# Mutating a nanobody against a FeoA-like protein

The target was a FeoA-like domain-containing protein from Rhodospirillaceae, a member of a family associated with bacterial ferrous iron uptake.

Target sequence: MTHLSPQTSQGQTAPVTVRALPLGEAREGDVVRVITFRGGGRAVEELLAAGLTPGRVCSVAGMGPGGAVLVDFEGRRLAIGGNVARDIWVRLVGA

The site considered here spanned several strands, the neighboring loops and some helical surface. The binder was a nanobody, with three variable loops (CDR1, CDR2 and CDR3) on a supporting framework.

Starting nanobody: QVKLQESGGGLVQPGESLTLSCAVSVRDFDRFVLGWYRQAPGKQREMVASINNAGIASYLDSVKGRFTVSRDNTKNTVKLQMNSLKPEDTAIYYCNALRLLGGDAEDYWGQGTQVTVSS

The two are predicted to dock like this:
Amino acid sequence: MTHLSPQTSQGQTAPVTVRALPLGEAREGDVVRVITFRGGGRAVEELLAAGLTPGRVCSVAGMGPGGAVLVDFEGRRLAIGGNVARDIWVRLVGA
Amino acid sequence: QVKLQESGGGLVQPGESLTLSCAVSVRDFDRFVLGWYRQAPGKQREMVASINNAGIASYLDSVKGRFTVSRDNTKNTVKLQMNSLKPEDTAIYYCNALRLLGGDAEDYWGQGTQVTVSS
């Protein structure tokens, strides 16, 4: 795993745009890494307790109505409602 | 221009504590996700702790219960309280700030501060 964003660890200053998107905008078949959750609340706490934590790699197994997302990770399958999926920020992993 | 300035690193004995601080020079600090990463010699950089815009923190398993991340949105700072330090915590610690945008993010890194726990 690369340890650096494009800033190369020396520094500060110029921003680097990283490819990051809400989970609700991912597509079936994507492999993503969780970066963070925007906001809080019970739903976020439940997802964290279920193991969907920053750094976790998961695959998008399907999309449902209202932006709902079905994800697979660590042998589990988890359904995430559209409201919550908009607040989970991920990065695409590989192609 | 966004500047991140870490402070608080140093040399300590096992079992001692340190507080790292990072000042982030921005006007929209409340839109950022803040984090601390570390890199030991010969190892890849790893996330140690992150704290999102709502104050929800996440931690590397090996530091849970010993480290606490916090943010102060009035002073534009993120801090890492490191208790019960161990030699394996020796690393350069980097402040990370991620500004969330509507389909992209801007990623910013500090220069790093050395933490050394004597063995």

All structures and changes in binding described here were computed predictions, not experimental observations. Residues are numbered sequentially along each chain, without an antibody numbering scheme. Each step mutated the current lead, the best nanobody so far, beginning with a design that could not be reliably placed on the target.

## Step 1: Threonine in place of Leu100

This CDR3 mutation was disfavored by the calculation. Threonine is smaller and more polar than leucine, but neither version had a dependable pose, so contacts could not explain the result. The starting design remained the current lead.

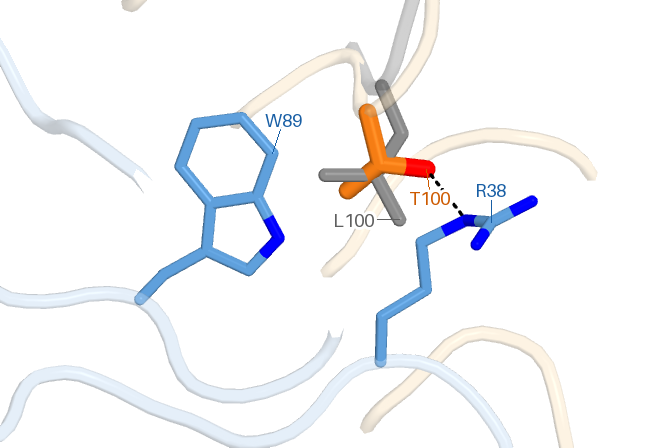
Threonine in place of Leu100 near target Arg38 and Trp89, with the old binder laid onto the new pose (old side chain gray, new orange, target blue). Dashes in these pictures mark polar contacts in a single prediction; the description keeps to bonds found in a majority of the models.

## Step 2: Serine in place of Val33 and phenylalanine in place of Ala54

Computed binding went up with this pair, and both mutations were kept. A defined pose emerged, in which Ser33 of CDR1 hydrogen-bonded to and rested against target Thr36, while Phe54 of CDR2 lay on target Gly39 and Gly40. Glycines leave the backbone accessible to a flat ring, and serine supplies a hydroxyl that valine lacks, so either mutation could have helped.

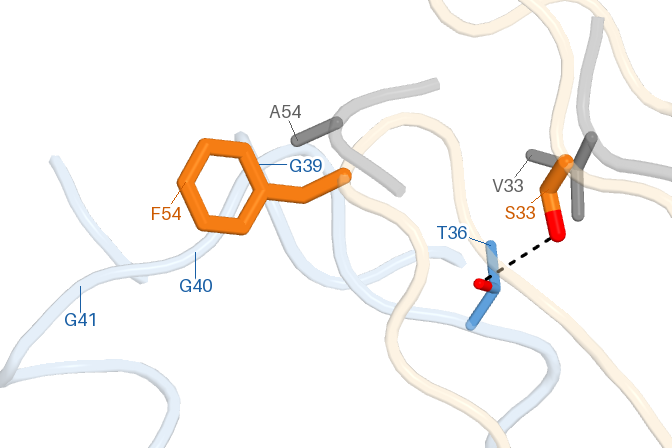
Serine in place of Val33 and phenylalanine in place of Ala54, with target Thr36 and Gly39 to Gly41.

## Step 3: Arginine in place of Gly103 and glutamate in place of Asp104

These CDR3 mutations were predicted to stabilize the complex greatly and were carried forward. The old residues had only grazed the target. Arg103 formed a salt bridge with target Glu25, packed against Trp89 and shared a backbone hydrogen bond with Ala20, while Glu104 met target Thr17.

The pose shifted, giving up some packing on target Thr36 and Pro54, and binder Ala105 and Asp107 gained backbone hydrogen bonds with target Val18 and Val16, respectively. This strand-like pairing may have mattered more than either new side chain.

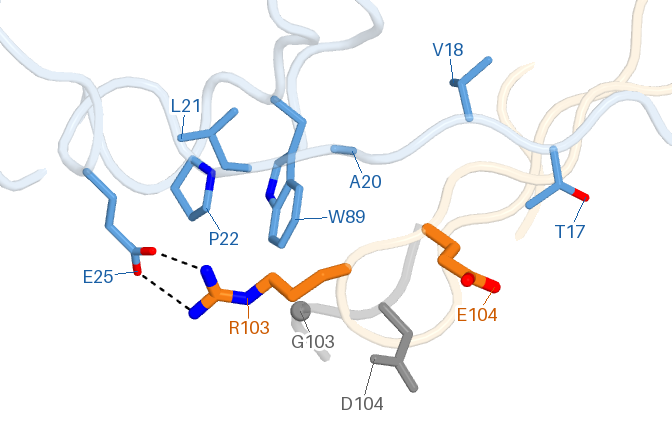
Arginine in place of Gly103 and glutamate in place of Asp104, near target Thr17, Ala20, Glu25 and Trp89.

## Step 4: Aspartate in place of Glu106

Shortening this CDR3 residue lowered computed binding, and the mutation was dropped. Glu106 had brushed target Pro15, Val16 and Thr17, whereas aspartate made no lasting contact. Binder Met47 regained packing on target Pro54, so these small differences explained the decline poorly.

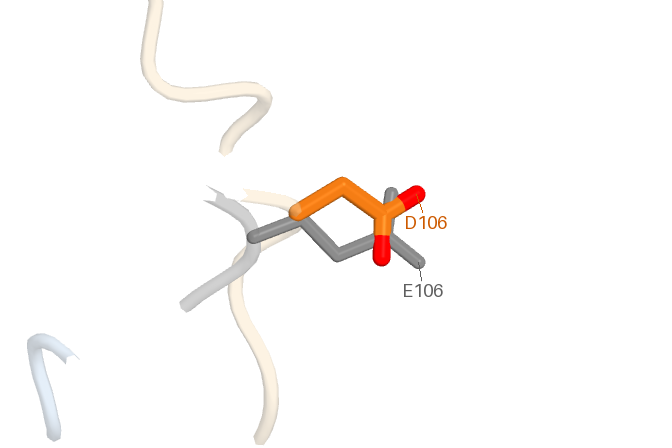
Aspartate in place of Glu106, with the old binder laid onto the new pose and no target residue close enough to draw.

## Step 5: Proline in place of Tyr108

The calculation strongly disfavored this CDR3 mutation, so tyrosine stayed. Its ring had packed against target Thr13 and Pro15, and the proline variant could no longer be placed with confidence. Proline both removes the aromatic surface and constrains the backbone, which may have disturbed the adjacent pairing.

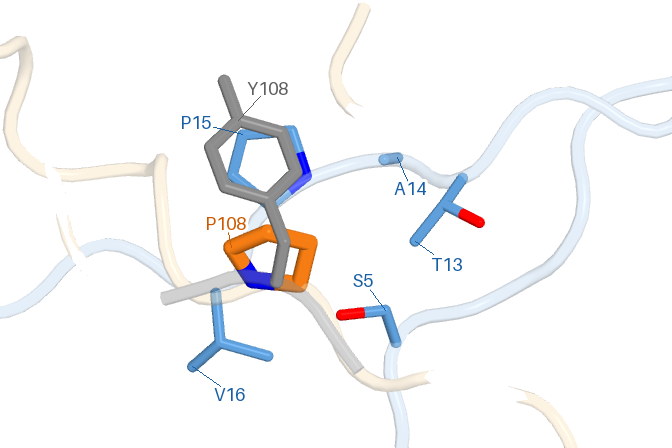
Proline in place of Tyr108, laid onto the earlier pose near target Thr13 to Val16.

## Step 6: Tyrosine in place of Ser50

With this CDR2 mutation the nanobody was predicted to bind much more tightly, and it became the current lead. Serine had scarcely reached target Pro54. Tyrosine packed against target Leu48 and Pro54 and hydrogen-bonded to Thr36 and the backbone of Phe37. The pose also shifted, bringing binder Leu100 against target Thr36. Tyrosine probably suited this spot because its ring could cover a nonpolar patch while delivering a hydroxyl to polar partners.

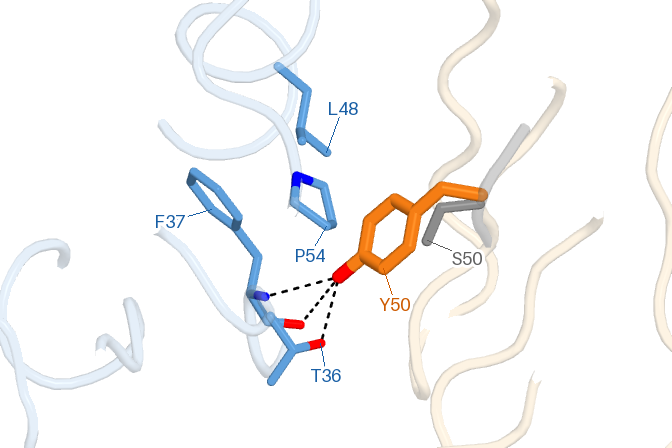
Tyrosine in place of Ser50, among target Thr36, Phe37, Leu48 and Pro54.

## Step 7: Tyrosine in place of Asn52

This additional CDR2 tyrosine was predicted to destabilize the complex and was not kept. Asn52 had hydrogen-bonded to the target backbone at Phe37 and Gly39. The ring instead packed against target Phe37, Leu48 and Pro54, while binder Tyr50 lost its Phe37 bond and Leu48 contact, and binder Ser33 lost its hydrogen bond. The two tyrosines apparently competed for one patch.

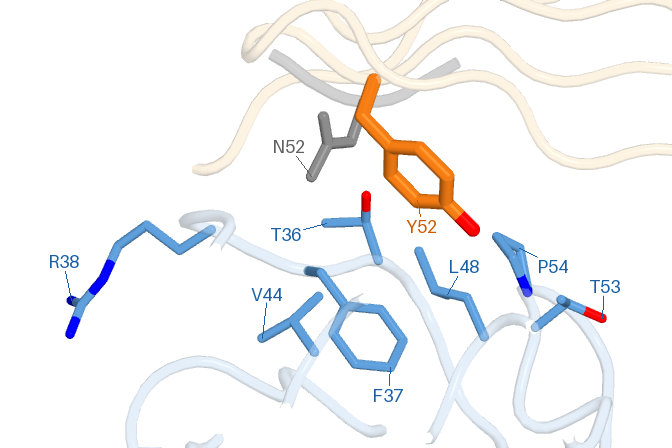
Tyrosine in place of Asn52, near target Phe37, Leu48 and Pro54.

## Step 8: Phenylalanine in place of Tyr50 and lysine in place of Arg103

Computed binding fell sharply, and the pair was discarded. Lys103 reproduced the contacts of arginine, including the salt bridge. Phe50 packed against target Thr36, Leu48 and Pro54 but, lacking a hydroxyl, made neither of tyrosine's hydrogen bonds. That loss was the likelier cause, although the mutations were not tested separately.

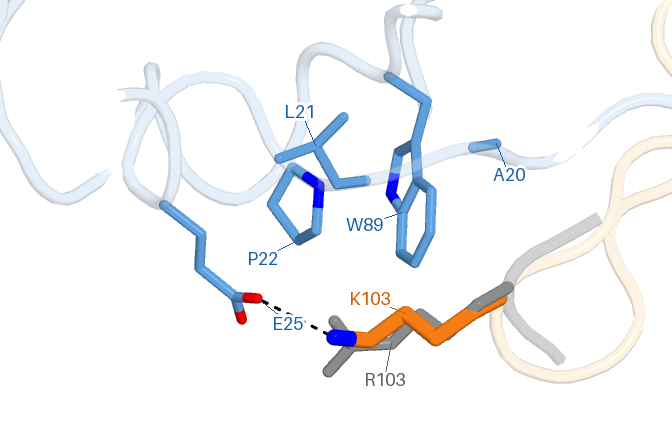
Lysine in place of Arg103, beside target Ala20, Glu25 and Trp89.

## Step 9: Aspartate in place of Tyr50 and threonine in place of Tyr108

The variant was predicted to bind far more weakly, so both tyrosines stayed. Asp50 still reached target Thr36 and Pro54 but missed Phe37 and Leu48, and Thr108 had no steady partner. The pose shifted, and despite some new packing elsewhere, binder Val2 and Ser33 lost hydrogen bonds. Short polar side chains seemed unable to cover the surfaces that the rings had occupied.

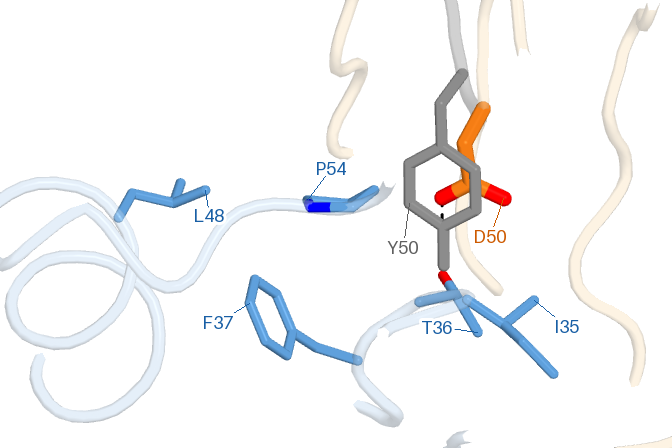
Aspartate in place of Tyr50, near target Thr36, Phe37, Leu48 and Pro54.

## Step 10: Tyrosines in place of Phe54 and Glu104

Computed binding was essentially unchanged, and the current lead stood. Tyr54 lay on the same two target glycines as phenylalanine had, and Tyr104 touched target Arg19 as well as Thr17. Binder Gln1 and Asn53 also gained contacts, illustrating that a more extensive interface need not be predicted to be more stable.

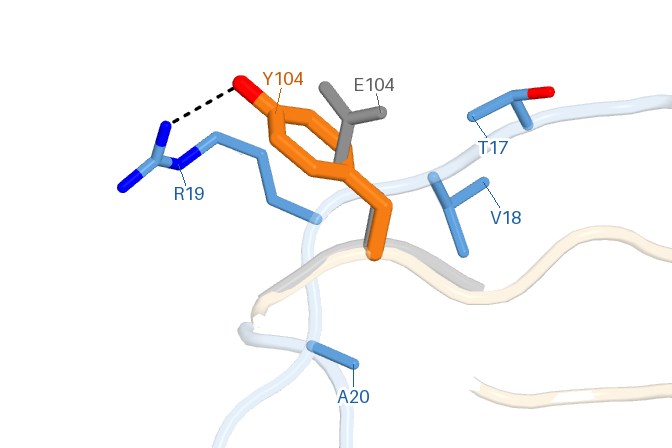
Tyrosine in place of Glu104, alongside target Thr17 to Ala20.

## Step 11: Glycine in place of Arg103 and isoleucine in place of Asp107

The calculation neither favored nor disfavored this pair, which was not adopted. Gly103 lost the salt bridge to target Glu25 and the packing on Trp89 but kept the backbone bond with Ala20. Ile107, like aspartate, paired with and packed against target Val16. Backbone pairing may therefore have mattered more than the arginine side chain, unless isoleucine offset a loss.

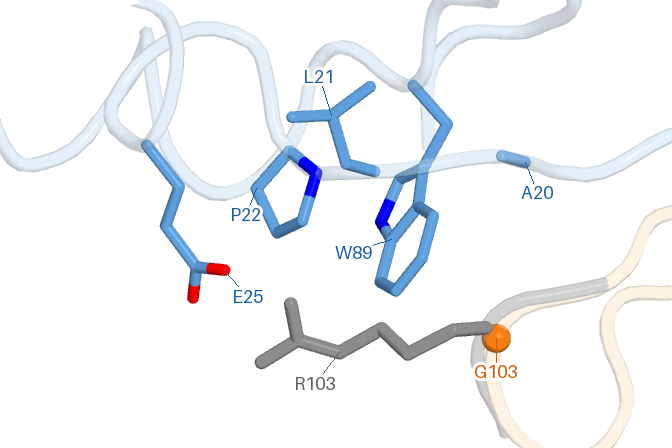
Glycine in place of Arg103, near target Ala20, Glu25 and Trp89.

## Step 12: Serine in place of Asn52 and isoleucine in place of Ala105

Together these mutations were predicted to destabilize the complex severely, and neither was kept. The shorter Ser52 lost the bonds to the target backbone at Phe37 and Gly39. Ile105 retained alanine's contacts with target Val18 and Ile35 and added Ala20. Elsewhere, binder Asn53 lost its bond to target Gly39, and binder Val2 and Tyr108 lost contacts with target Thr13. Missing CDR2 bonds, crowding in CDR3 or both could have been responsible.

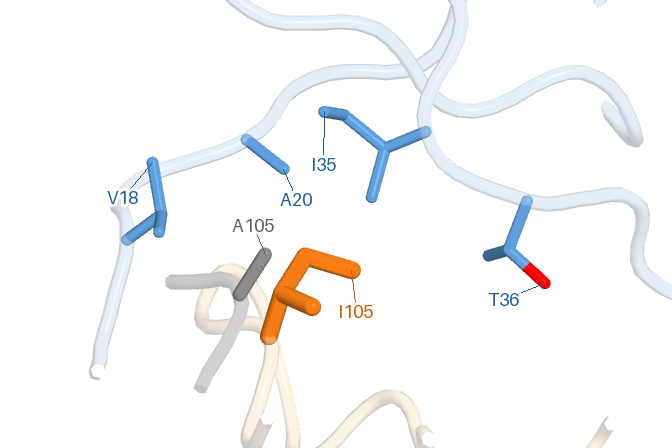
Isoleucine in place of Ala105, among target Val18, Ala20, Ile35 and Thr36.

## Step 13: Tyrosine in place of Ile56 and tryptophan in place of Leu100

Computed binding dropped steeply, leaving the current lead unchanged. Ile56 of CDR2 had touched target Gly40, Glu45 and Leu48, of which tyrosine kept only Leu48. Trp100 added target Ile35 to leucine's contacts with Thr36, Arg38 and Trp89. However, the pose shifted, and binder Val2, Ser33 and Tyr50 lost hydrogen bonds, suggesting that the added bulk displaced the nanobody.

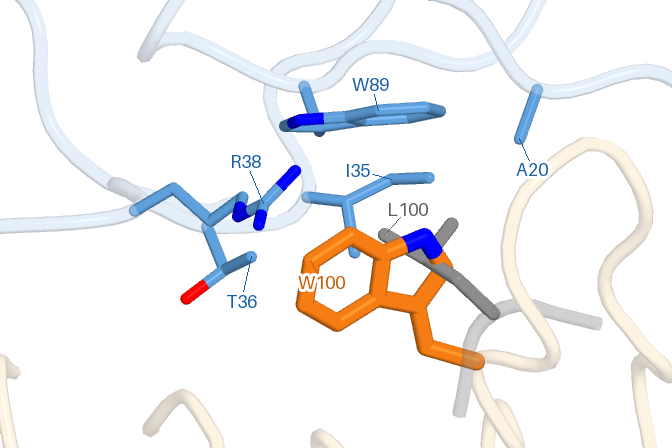
Tryptophan in place of Leu100, near target Ile35, Thr36, Arg38 and Trp89.

## Step 14: Glutamine in place of Phe54 and tyrosine in place of Asp107

This variant was predicted to bind about as tightly as the current lead and did not replace it. Gln54 touched target Gly39 but no longer Gly40, and Tyr107 preserved the backbone bond and packing with target Val16. As in step 11, binder position 107 seemed tolerant, plausibly because its hydrogen bond came from the main chain.

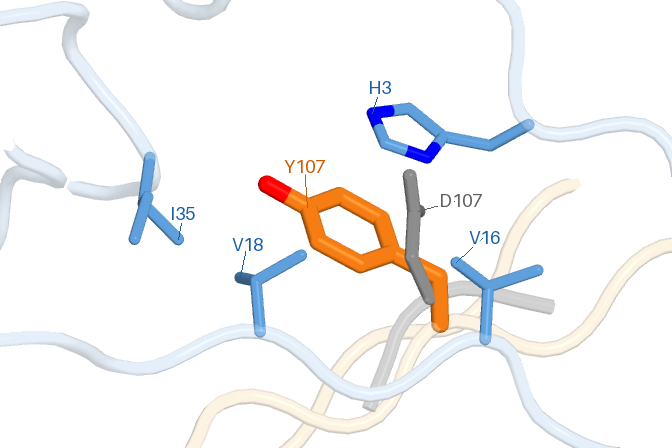
Tyrosine in place of Asp107, near target His3, Val16, Val18 and Ile35.

## Step 15: Phenylalanine in place of Leu98

This single CDR3 mutation was heavily disfavored by the calculation and was dropped. Both side chains packed against target Ile35 and Thr36, so the contacts did not explain the loss. The larger, rigid ring may have fitted the space less well.

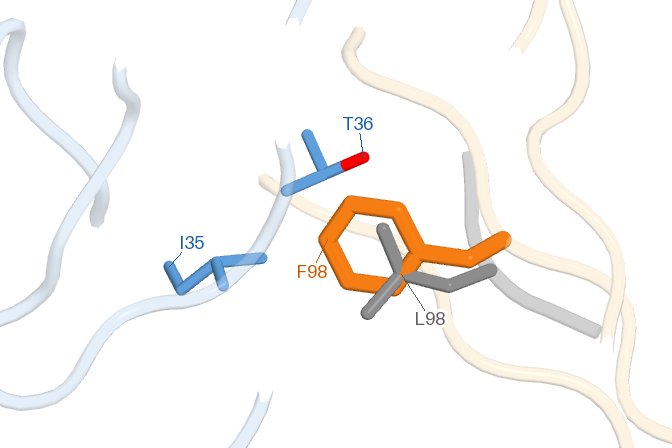
Phenylalanine in place of Leu98, beside target Ile35 and Thr36.

## Step 16: Valine in place of Ile56

Trimming this CDR2 side chain left computed binding about level, and isoleucine was retained. Valine gave up target Gly40 but still packed against Glu45 and Leu48, suggesting that a smaller branched residue sufficed beside the helix.

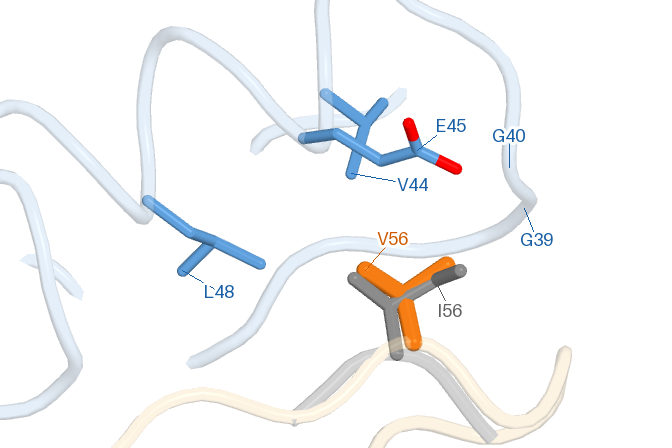
Valine in place of Ile56, near target Gly40, Glu45 and Leu48.

## Step 17: Phenylalanine in place of Tyr50 and tyrosine in place of Ser58

Much weaker binding was predicted for this CDR2 pair, which was set aside. In a shifted pose, Phe50 lost tyrosine's hydrogen bonds and touched only target Pro54, while Tyr58 met target Thr53 instead of serine's partner, Leu48. The missing hydroxyl was again a plausible cause, though bulk at position 58 may have contributed.

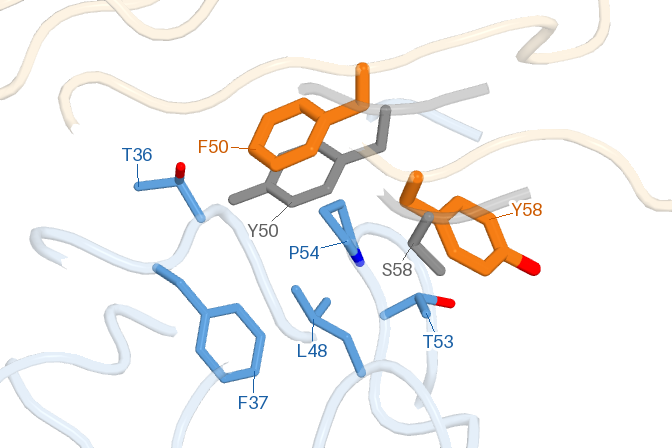
Phenylalanine in place of Tyr50 and tyrosine in place of Ser58, near target Thr36, Leu48, Thr53 and Pro54.

## Step 18: Serine in place of Tyr50 and arginine in place of Glu104

Computed binding went down markedly, and neither mutation was kept. Ser50 made only glancing contact with target Pro54, and Arg104 merely skimmed target Thr17, Ala20 and Trp89. Binder Ile56, Ser58 and Leu98 also lost some of their former packing. Reversing step 6 probably explained much of the decline, though the charge reversal was not isolated.

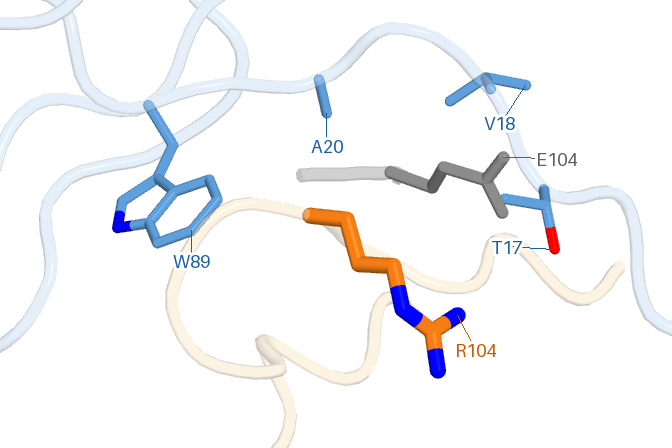
Arginine in place of Glu104, near target Thr17, Ala20 and Trp89.

## Step 19: Leucine in place of Phe54 and glycine in place of Ser58

The predicted stability of the complex hardly moved, and the current lead was retained. Leu54 kept target Gly39 but lost Gly40, and Gly58 only brushed target Leu48 and Thr53. Either the old contacts contributed little, or new ones compensated, such as those from binder Arg31 and Asn53 to target Arg38.

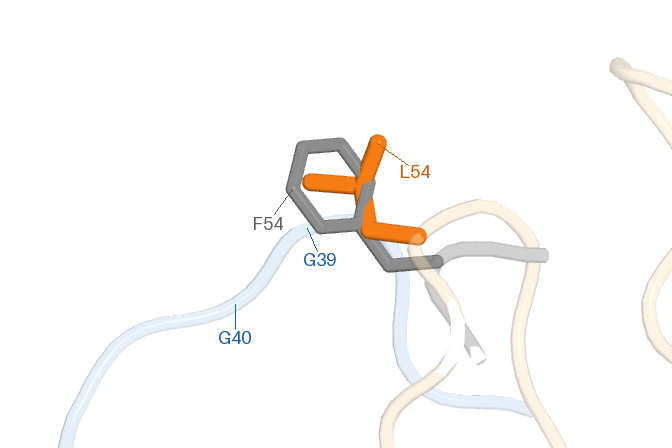
Leucine in place of Phe54, beside target Gly39 and Gly40.

## The final design and what the target wants

The best design came from step 6 and was predicted to bind far more tightly than the start, with a confidently modelled interface. Its new residues were Ser33, Tyr50, Phe54, Arg103 and Glu104.

Final nanobody: QVKLQESGGGLVQPGESLTLSCAVSVRDFDRFSLGWYRQAPGKQREMVAYINNFGIASYLDSVKGRFTVSRDNTKNTVKLQMNSLKPEDTAIYYCNALRLLGREAEDYWGQGTQVTVSS

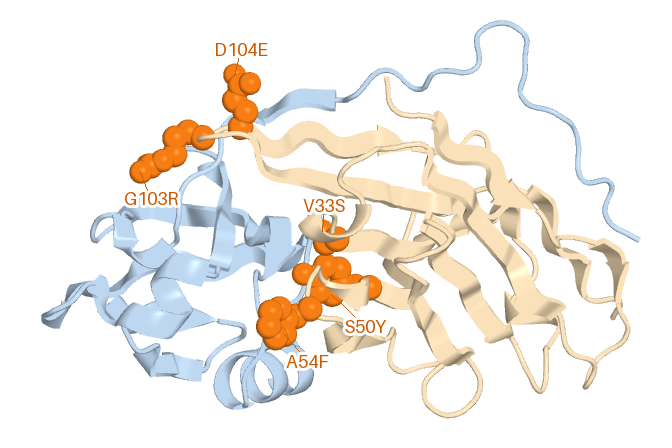
The final complex, with the target pale blue, the binder pale orange and side chains that differ from the start as orange spheres.

The predictions favored a binder that engaged two areas. In the first, binder Tyr50 combined a ring against target Leu48 and Pro54 with a hydroxyl reaching Thr36 and Phe37. Compact polar residues, binder Ser33, Asn52 and Asn53, added hydrogen bonds along target Thr36 to Gly39, while isoleucine or valine at binder position 56 met the helix.

In the second, the CDR3 backbone at positions 103, 105 and 107 paired with target Ala20, Val18 and Val16. Binder leucines at 98 and 100 packed around target Thr36, and the ring of binder Tyr108 covered target Thr13 and Pro15, beside contacts from the nanobody's N-terminus.

Binder positions 54 and 107 accepted varied side chains in paired mutations. The calculations argued against proline at 108, shortening Glu106, and aromatic rings at 52 or 98. They also disfavored enlarging 56 and 100 together, combining serine at 52 with isoleucine at 105, and every pair that removed Tyr50. Overall, they favored side chains that filled the available space while leaving the surrounding hydrogen bonds intact.